# Minibinder variants against a Pseudomonadales cytochrome c domain-containing protein

The target was a cytochrome c domain-containing protein from Pseudomonadales.

Target sequence: MARRMGDRFRYLLLMVVLTLWPAFAHSAEKKTEAELRNFVVQDCGSCHGLTFKGGLGPPLRPSDIEQLPVAAIEAIIREGVPGTAMPPWKALLTDDDMAWISRQLKSGALLEKTR

Starting binder sequence: QHSYEWDPRKVFKTKEEAKKYAGPDFEKAYEKVKDSPDGEALYYSPEKNYIVNVIIEDGIFRVSILEVKQ

Predicted structure:
């Protein structure tokens, strides 16, 4: 019976971990493409302009960011730019979100749909 | 300074000290802002895969380096 008690304890711990893990991960990762597009327009566009022509922050059109590869744009979004108004976004966005945004900015795909 | 973040606390009173910290890539960022009493520029180094940010304010150089993850 002592081993039976130890097994129930392990089983209960596994059940608790399994139930908490998916719920936590799910809430942290969930953004649809439409939600992410709206996030970019609202949160990035508030400083960079709704068409990314610039505003309080610098312009973000493909010609304006030509020197930056996608990975560098992602790093800037993730970590921000200290001493400026560009905050780090890693607390609000997943790595996949930031990679998607970086690719869309570099390609100009967001501009083609927001005209 | 952070191994994975910008370190905005690297402040230099001279261009030469800033160049010692960031190497020749400082010069490339500095060239973009050298004619302005206050300015900010980013330079991406393809060779080192990092970004150098230079802010010039009141003759003081604030230099930050961000490593780009692969």
């Amino acid at each position: 019976m002592a081993r039976r008690m130890g097994d129930r304890f392990r089983y209960l711990l596994l059940m608790v971990v399994l139930t908490l893990w998916p719920a936590f991960a799910h809430s942290a990762e969930k953004k649809t493409e439409a939600e992410l597009r709206n996030f970019v327009v609202q949160d990035c566009g508030s400083c960079h302009g709704l068409t990314f022509k610039g505003g309080l922050g610098p312009p973000l059109r493909p010609s304006d960011i030509e020197q930056l590869p996608v990975a560098a744009i992602e790093a800037i979004i993730r970590e921000g730019v200290p001493g400026t108004a560009m905050p780090p976004w890693k607390a609000l966005l997943t790595d996949d979100d930031m990679a998607w945004i970086s690719r869309q900015l570099k390609s100009g795909a967001l501009l083609e749909k927001t005209r | 300074q952070h191994s994975y973040e910008w370190d905005p606390r690297k402040v230099f009173k001279t261009k030469e000290e800033a160049k010692k910290y960031a190497g020749p890539d400082f010069e490339k960022a500095y060239e973009k802002v050298k004619d302005s009493p206050d300015g900010e520029a980013l330079y991406y180094s393809p060779e080192k895969n990092y970004i150098v940010n230079v802010i010039i304010e009141d003759g003081i150089f604030r230099v930050s380096i961000l490593e780009v993850k692969q």

All structures and effects on binding were computed, and none was tested by experiment.

## 1. W6→A

The loop mutation W6→A was predicted to be damaging relative to the starting sequence, which remained the working design. The tryptophan had lain against target E79, G80, V81 and P82 and formed a hydrogen bond with the G80 backbone. The variant could not be placed reliably on the target, plausibly because a methyl group covers little of that surface.

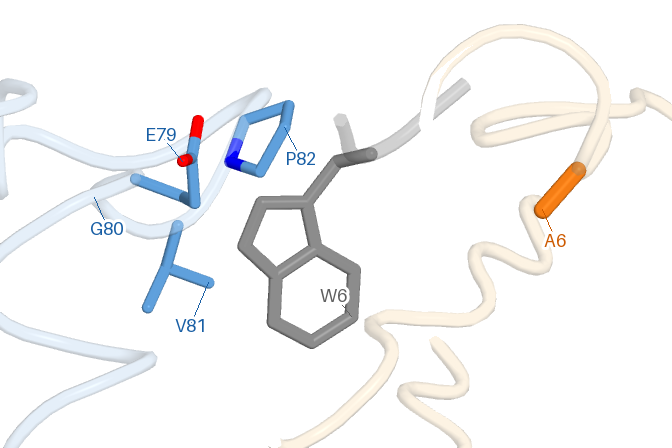
W6→A laid onto the earlier design's pose, with the old side chain in gray, the new one in orange and target E79, G80, V81 and P82 in blue. The close-ups each come from a single predicted structure, whose polar contacts are dashed; the description keeps to bonds found in a majority of the models.

## 2. W6→I

With W6→I, the design was predicted to bind worse, and W6 was kept. No dependable model of the complex emerged. Isoleucine is hydrophobic, but its short, branched shape probably could not replace a broad indole ring along target residues E79 to P82.

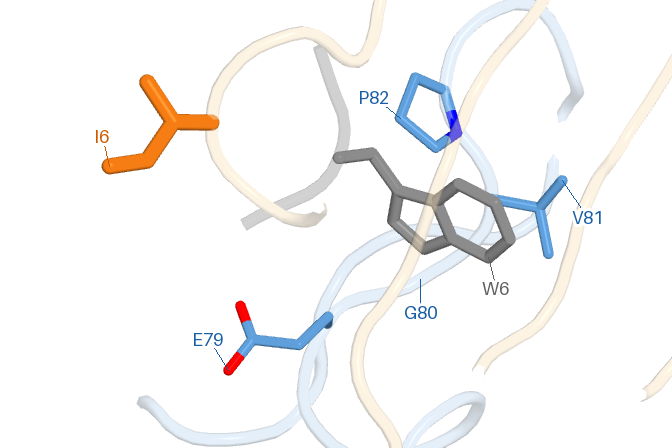
W6→I overlaid on the earlier design's pose, beside target E79, G80, V81 and P82.

## 3. Y44→L

Y44→L, in the binder's second strand, was predicted to be damaging and was set aside. The tyrosine had rested on target P69 and A72, whereas the variant's binding position was uncertain. Aromatic rings often pack well against proline, and leucine may have lacked the flat face suited to this patch.

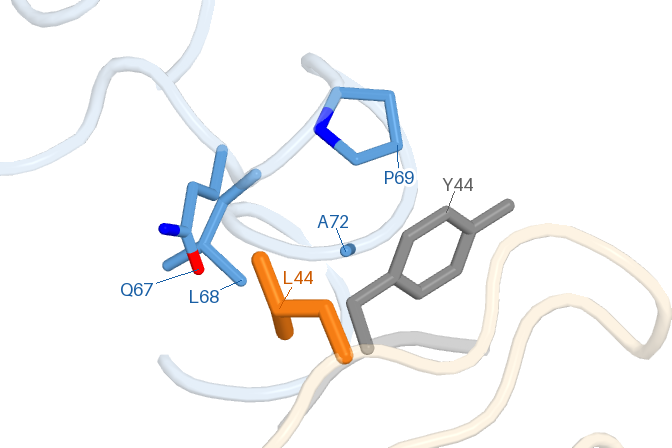
Y44→L placed on the earlier design's pose, with target Q67, L68, P69 and A72.

## 4. Y44→W/K69→I

The variant Y44→W/K69→I was predicted to bind worse, so neither mutation was retained. Binder Y44 had covered target P69 and A72, while binder K69, in the C-terminal loop, only grazed target A71. Tryptophan preserved aromatic character but may have been too bulky. With paired mutations and no trustworthy bound arrangement, the cause remained open.

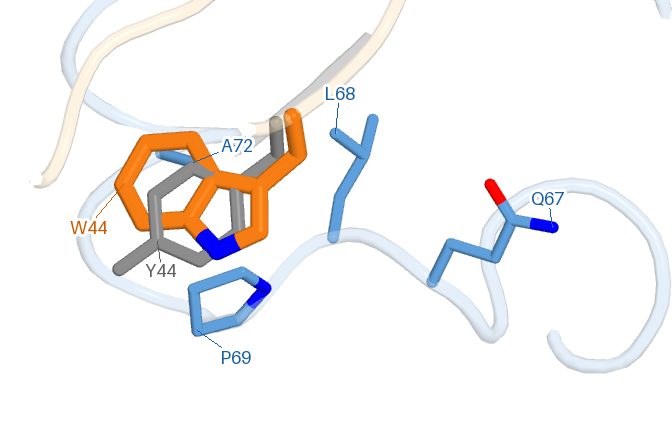
Y44→W superimposed on the earlier design's pose, near target Q67, L68, P69 and A72.

## 5. Y44→I

Y44→I was predicted to be damaging, leaving the working design unchanged. The modelled complex was too uncertain to show what replaced the contacts with target P69 and A72. Isoleucine generally suits a β-strand, so the loss more likely reflected the missing ring and shorter reach than a poor fit to the backbone.

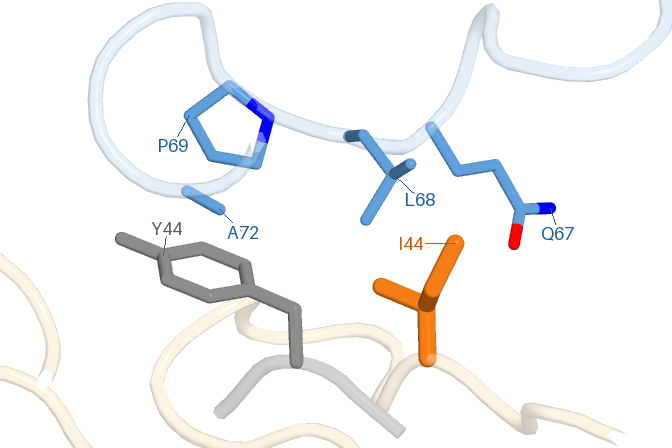
Y44→I with target Q67, L68, P69 and A72.

## 6. W6→S

The W6→S variant was predicted to bind worse and was dropped. Its placement on the target was unresolved. Serine can donate a hydrogen bond, but it was probably too short to reproduce the bond to target G80 and too small to cover the neighbouring V81 and P82.

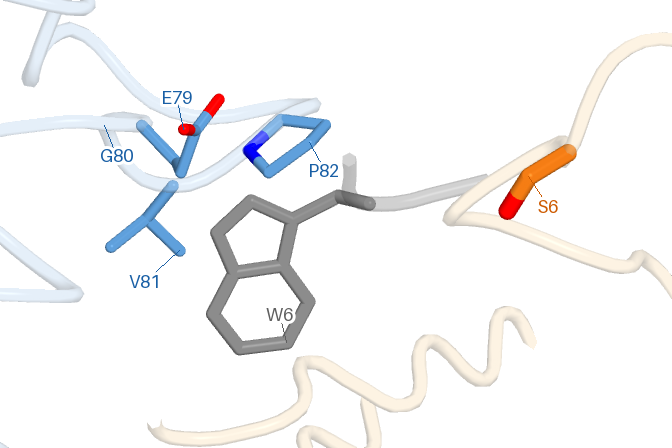
W6→S laid onto the earlier design's pose, alongside target E79, G80, V81 and P82.

## 7. Y44→R

Introducing Y44→R was predicted to be damaging, and tyrosine stayed. The modelling did not settle on a convincing complex. Target P69 and A72, which the ring had covered, have nonpolar side chains that would presumably offer little compensation for burying a flexible, charged arginine.

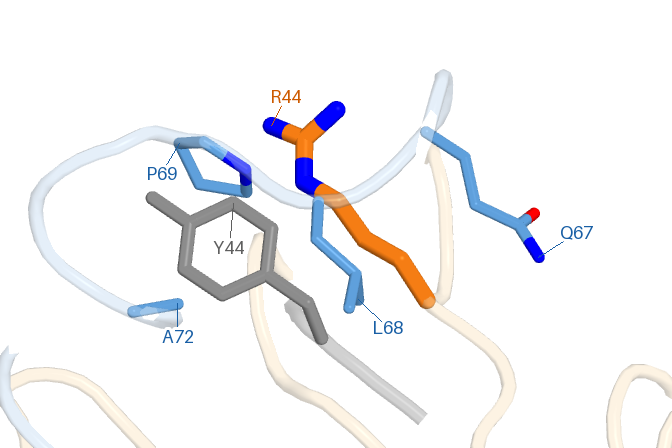
Y44→R near target Q67, L68, P69 and A72.

## 8. W6→Y/P8→Y

Together, the loop mutations W6→Y/P8→Y were predicted to weaken binding and were not carried forward. Binder W6 had spanned target E79 to P82, while P8 had no consistent partner. No reliable contacts could be assigned to the variant. The smaller ring at position 6 may have been inadequate, or removing proline may have loosened the loop.

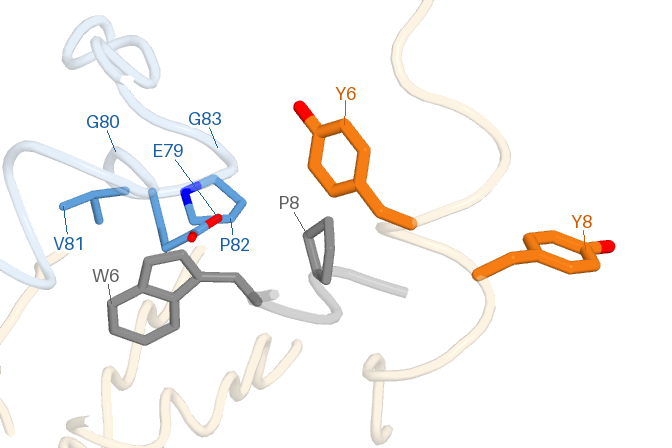
W6→Y/P8→Y overlaid on the earlier design's pose, with target E79, G80, V81, P82 and G83.

## 9. N53→V/L66→K

N53→V/L66→K was predicted to be damaging and was discarded. Binder N53, in the third strand, had brushed target V81 and P82, and L66, in the fourth, had packed against target A75 and E79. Although lysine might in principle pair with E79, there was no credible bound model to support that. Losing leucine's packing was a possible cause, inseparable here from the change at position 53.

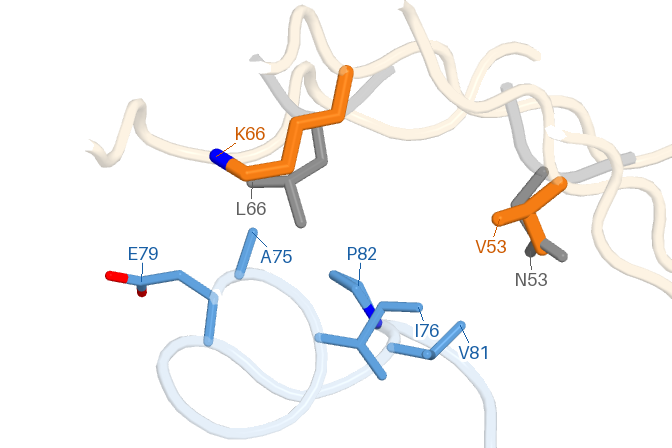
N53→V/L66→K with target A75, I76, E79, V81 and P82.

## 10. Y44→M/L66→I

The combination Y44→M/L66→I was predicted to bind worse, and the working design stood. The original side chains had met target P69 and A72, and A75 and E79, respectively. Both replacements were hydrophobic, yet the variant's orientation on the target was poorly defined, suggesting that shape mattered at one or both sites.

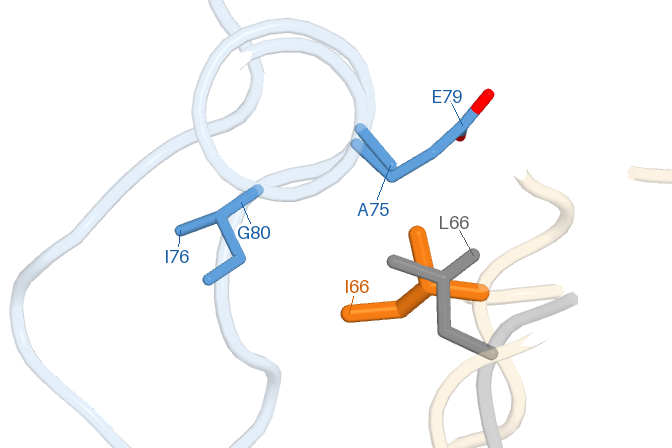
L66→I beside target A75, I76, E79 and G80.

## 11. N53→M

On its own, N53→M was predicted to be damaging, so asparagine was retained. It had made only light contact with target V81 and P82, and the longer methionine yielded no reliable complex. A compact polar residue may suit this spot because the target loop presents backbone groups as well as nonpolar side chains.

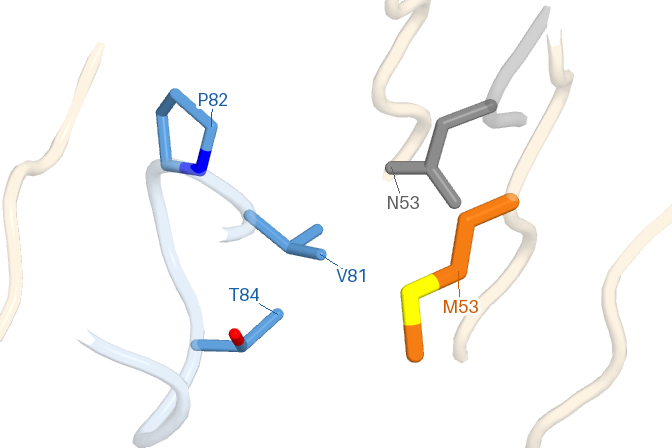
N53→M with target V81, P82 and T84.

## 12. K32→L

K32→L, in the binder's second helix, was predicted to bind far better and became the working design. Lysine had only skimmed target Q67, and leucine made no persistent contact with the target. Elsewhere, binder R9 gained a hydrogen bond to the backbone of target P82, while W6 lost its packing against target G80.

These small shifts did not explain so large a gain. Leucine may have stabilized the helix or its packing within the binder.

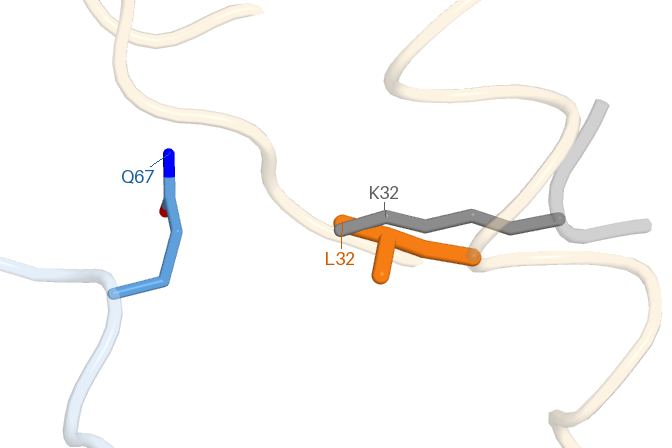
K32→L and target Q67.

## 13. Y4→F/L42→M

Against the new working design, Y4→F/L42→M was predicted to be severely damaging and was not kept. Binder Y4, in a loop, had marginal contact with target E79, whereas L42, in the second strand, sat against target I76 and V81. The variant had no well-defined binding position. Flexible methionine may have fitted that hydrophobic patch poorly, although loss of the Y4 hydroxyl could also have contributed.

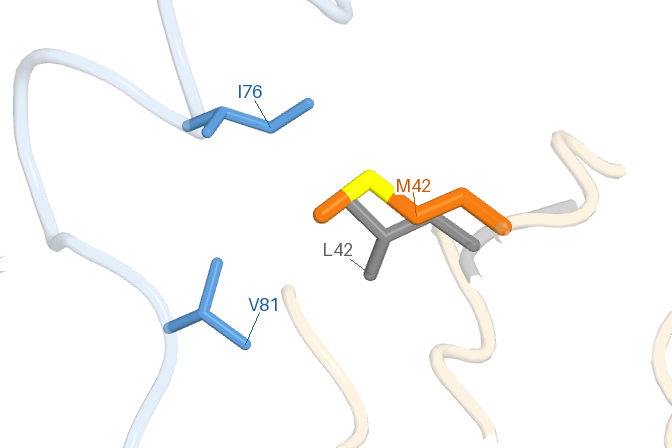
L42→M beside target I76 and V81.

## 14. E5→S

The loop mutation E5→S was predicted to be tolerated, with binding essentially unchanged, and was not adopted. Glutamate had formed a salt bridge with target K90 but also pressed against the like-charged target E79. Serine kept only a glancing contact with E79. The lost attraction and the relieved repulsion may have roughly cancelled.

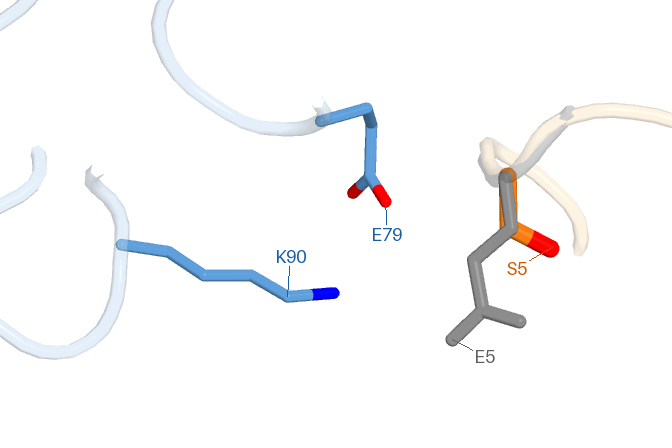
E5→S with target E79 and K90.

## 15. Q70→L

With Q70→L at its C-terminus, the design was predicted to bind far worse, so glutamine remained. Q70 had no lasting contact with the target, and the leucine variant could not be positioned with confidence. The contacts offered no explanation for this large loss.

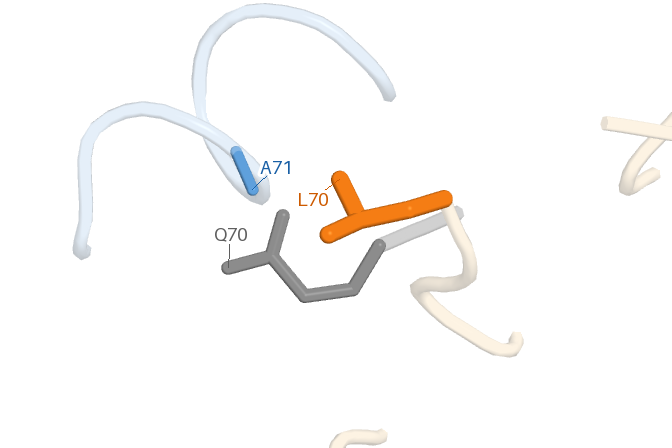
Q70→L and target A71.

## 16. R9→Y/Y43→H

R9→Y/Y43→H was predicted to be damaging and was set aside. At binder loop position 9, tyrosine preserved the hydrogen bond to the target P82 backbone and added packing against that proline. In the second strand, however, histidine gave up Y43's contact with target Q67, and the neighbouring Y44 lost its backbone hydrogen bond to Q67. These losses may have outweighed the added packing, but neither mutation was tested alone.

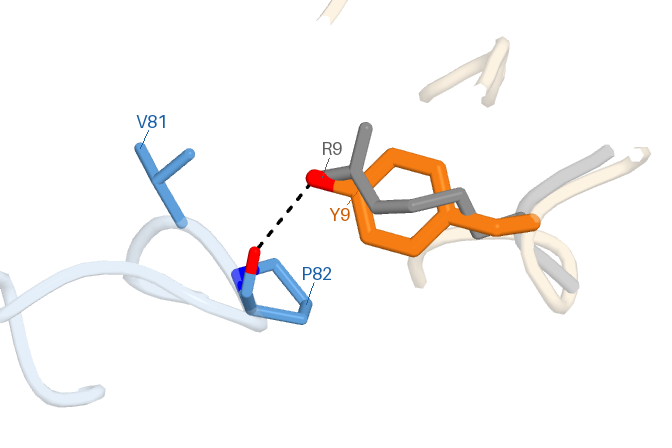
R9→Y near target V81 and P82.

## 17. R9→L

R9→L was predicted to be advantageous and joined K32→L in the working design. Arginine's hydrogen bond to the target P82 backbone gave way to leucine packing against P82. Binder N53 now bonded to that backbone, and I55 regained a contact with target G83 seen in the starting design.

Leucine probably suited the nonpolar proline ring while asparagine satisfied the polar backbone. The predicted gain came despite the loss of Y43 packing and the Y44 backbone bond at target Q67, so those losses alone were unlikely to explain variant 16.

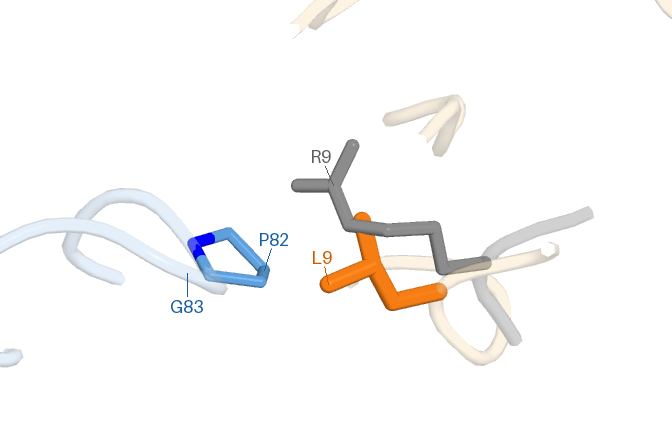
R9→L with target P82 and G83.

## 18. E40→N/Y44→F

The variant E40→N/Y44→F was predicted to bind better, and both second-strand mutations were carried forward. Binder E40 had packed against target T84, which asparagine touched only lightly. Phenylalanine kept tyrosine's contacts with target P69 and A72 and lost the one with L68, while its backbone restored the hydrogen bond to target Q67.

This suggested that the six-membered ring was the useful feature at position 44 and that the hydroxyl was dispensable. The gain itself could not be credited to either mutation separately.

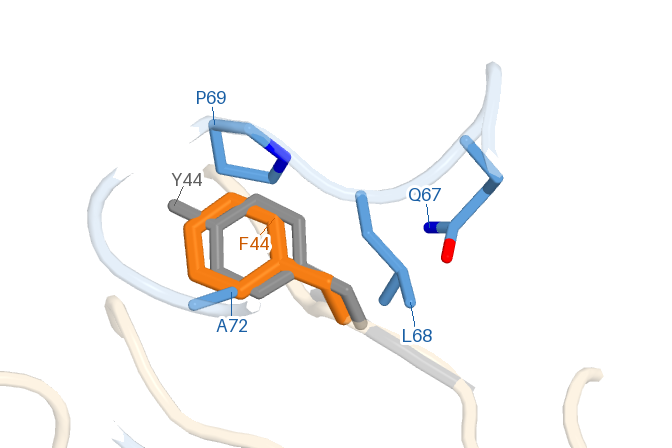
Y44→F beside target Q67, L68, P69 and A72.

## The resulting design

The best design overall carried R9→L/K32→L/E40→N/Y44→F. It was predicted to bind far better than the starting design, and its interface was modelled with confidence.

Final binder sequence: QHSYEWDPLKVFKTKEEAKKYAGPDFEKAYELVKDSPDGNALYFSPEKNYIVNVIIEDGIFRVSILEVKQ

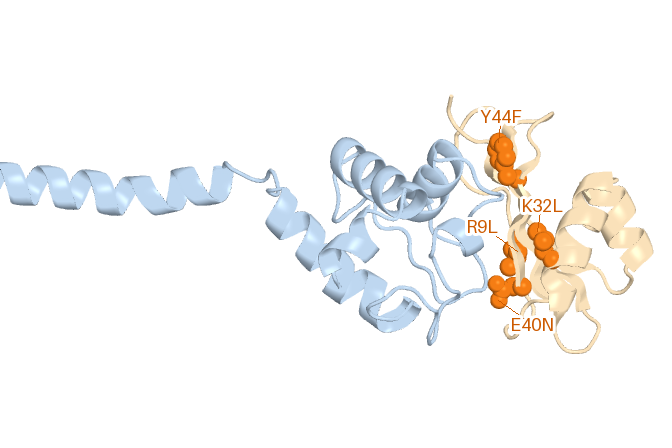
The whole final complex, with the target in pale blue, the binder in pale orange and the side chains that differ from the start as orange spheres.

## What the predictions favored for this target

The predictions favored a largely nonpolar binder face covering the target's helical residues from A71 to E79 and the flanking loops. Binder L42 met target I76 and V81, I51 met A72 and I76, L66 met A75 and E79, and V68 met A71 and A72, while I55 lay against G83. Branched aliphatic side chains appeared to suit these sites, although I51, I55 and V68 were never varied, and L42 and L66 were changed only alongside other residues.

Aromatic residues flanked this patch. Position 6 favored tryptophan, which covered target E79, V81 and P82 and bonded to the G80 backbone. Position 44 favored phenylalanine or tyrosine over target P69 and A72, with its backbone and the adjacent binder Y43 engaging target Q67. Around target P82, the preferred arrangement combined leucine at binder position 9 for packing with asparagine at 53 for hydrogen bonding. Leucine at 32 was strongly favored without steady target contact, and asparagine at 40 was supported only together with F44.

The predictions argued against small or aliphatic replacements for W6, aliphatic or positively charged residues at 44, methionine at 53 and, for reasons the contacts did not reveal, leucine at 70. Evidence against methionine at 42, histidine at 43, tryptophan at 44 and lysine or isoleucine at 66 came only from paired mutations. Added hydrophobicity was therefore no dependable route to better predicted binding: the models favored side chains shaped to each nonpolar patch, with hydrogen-bonding partners kept for the target's loop backbone.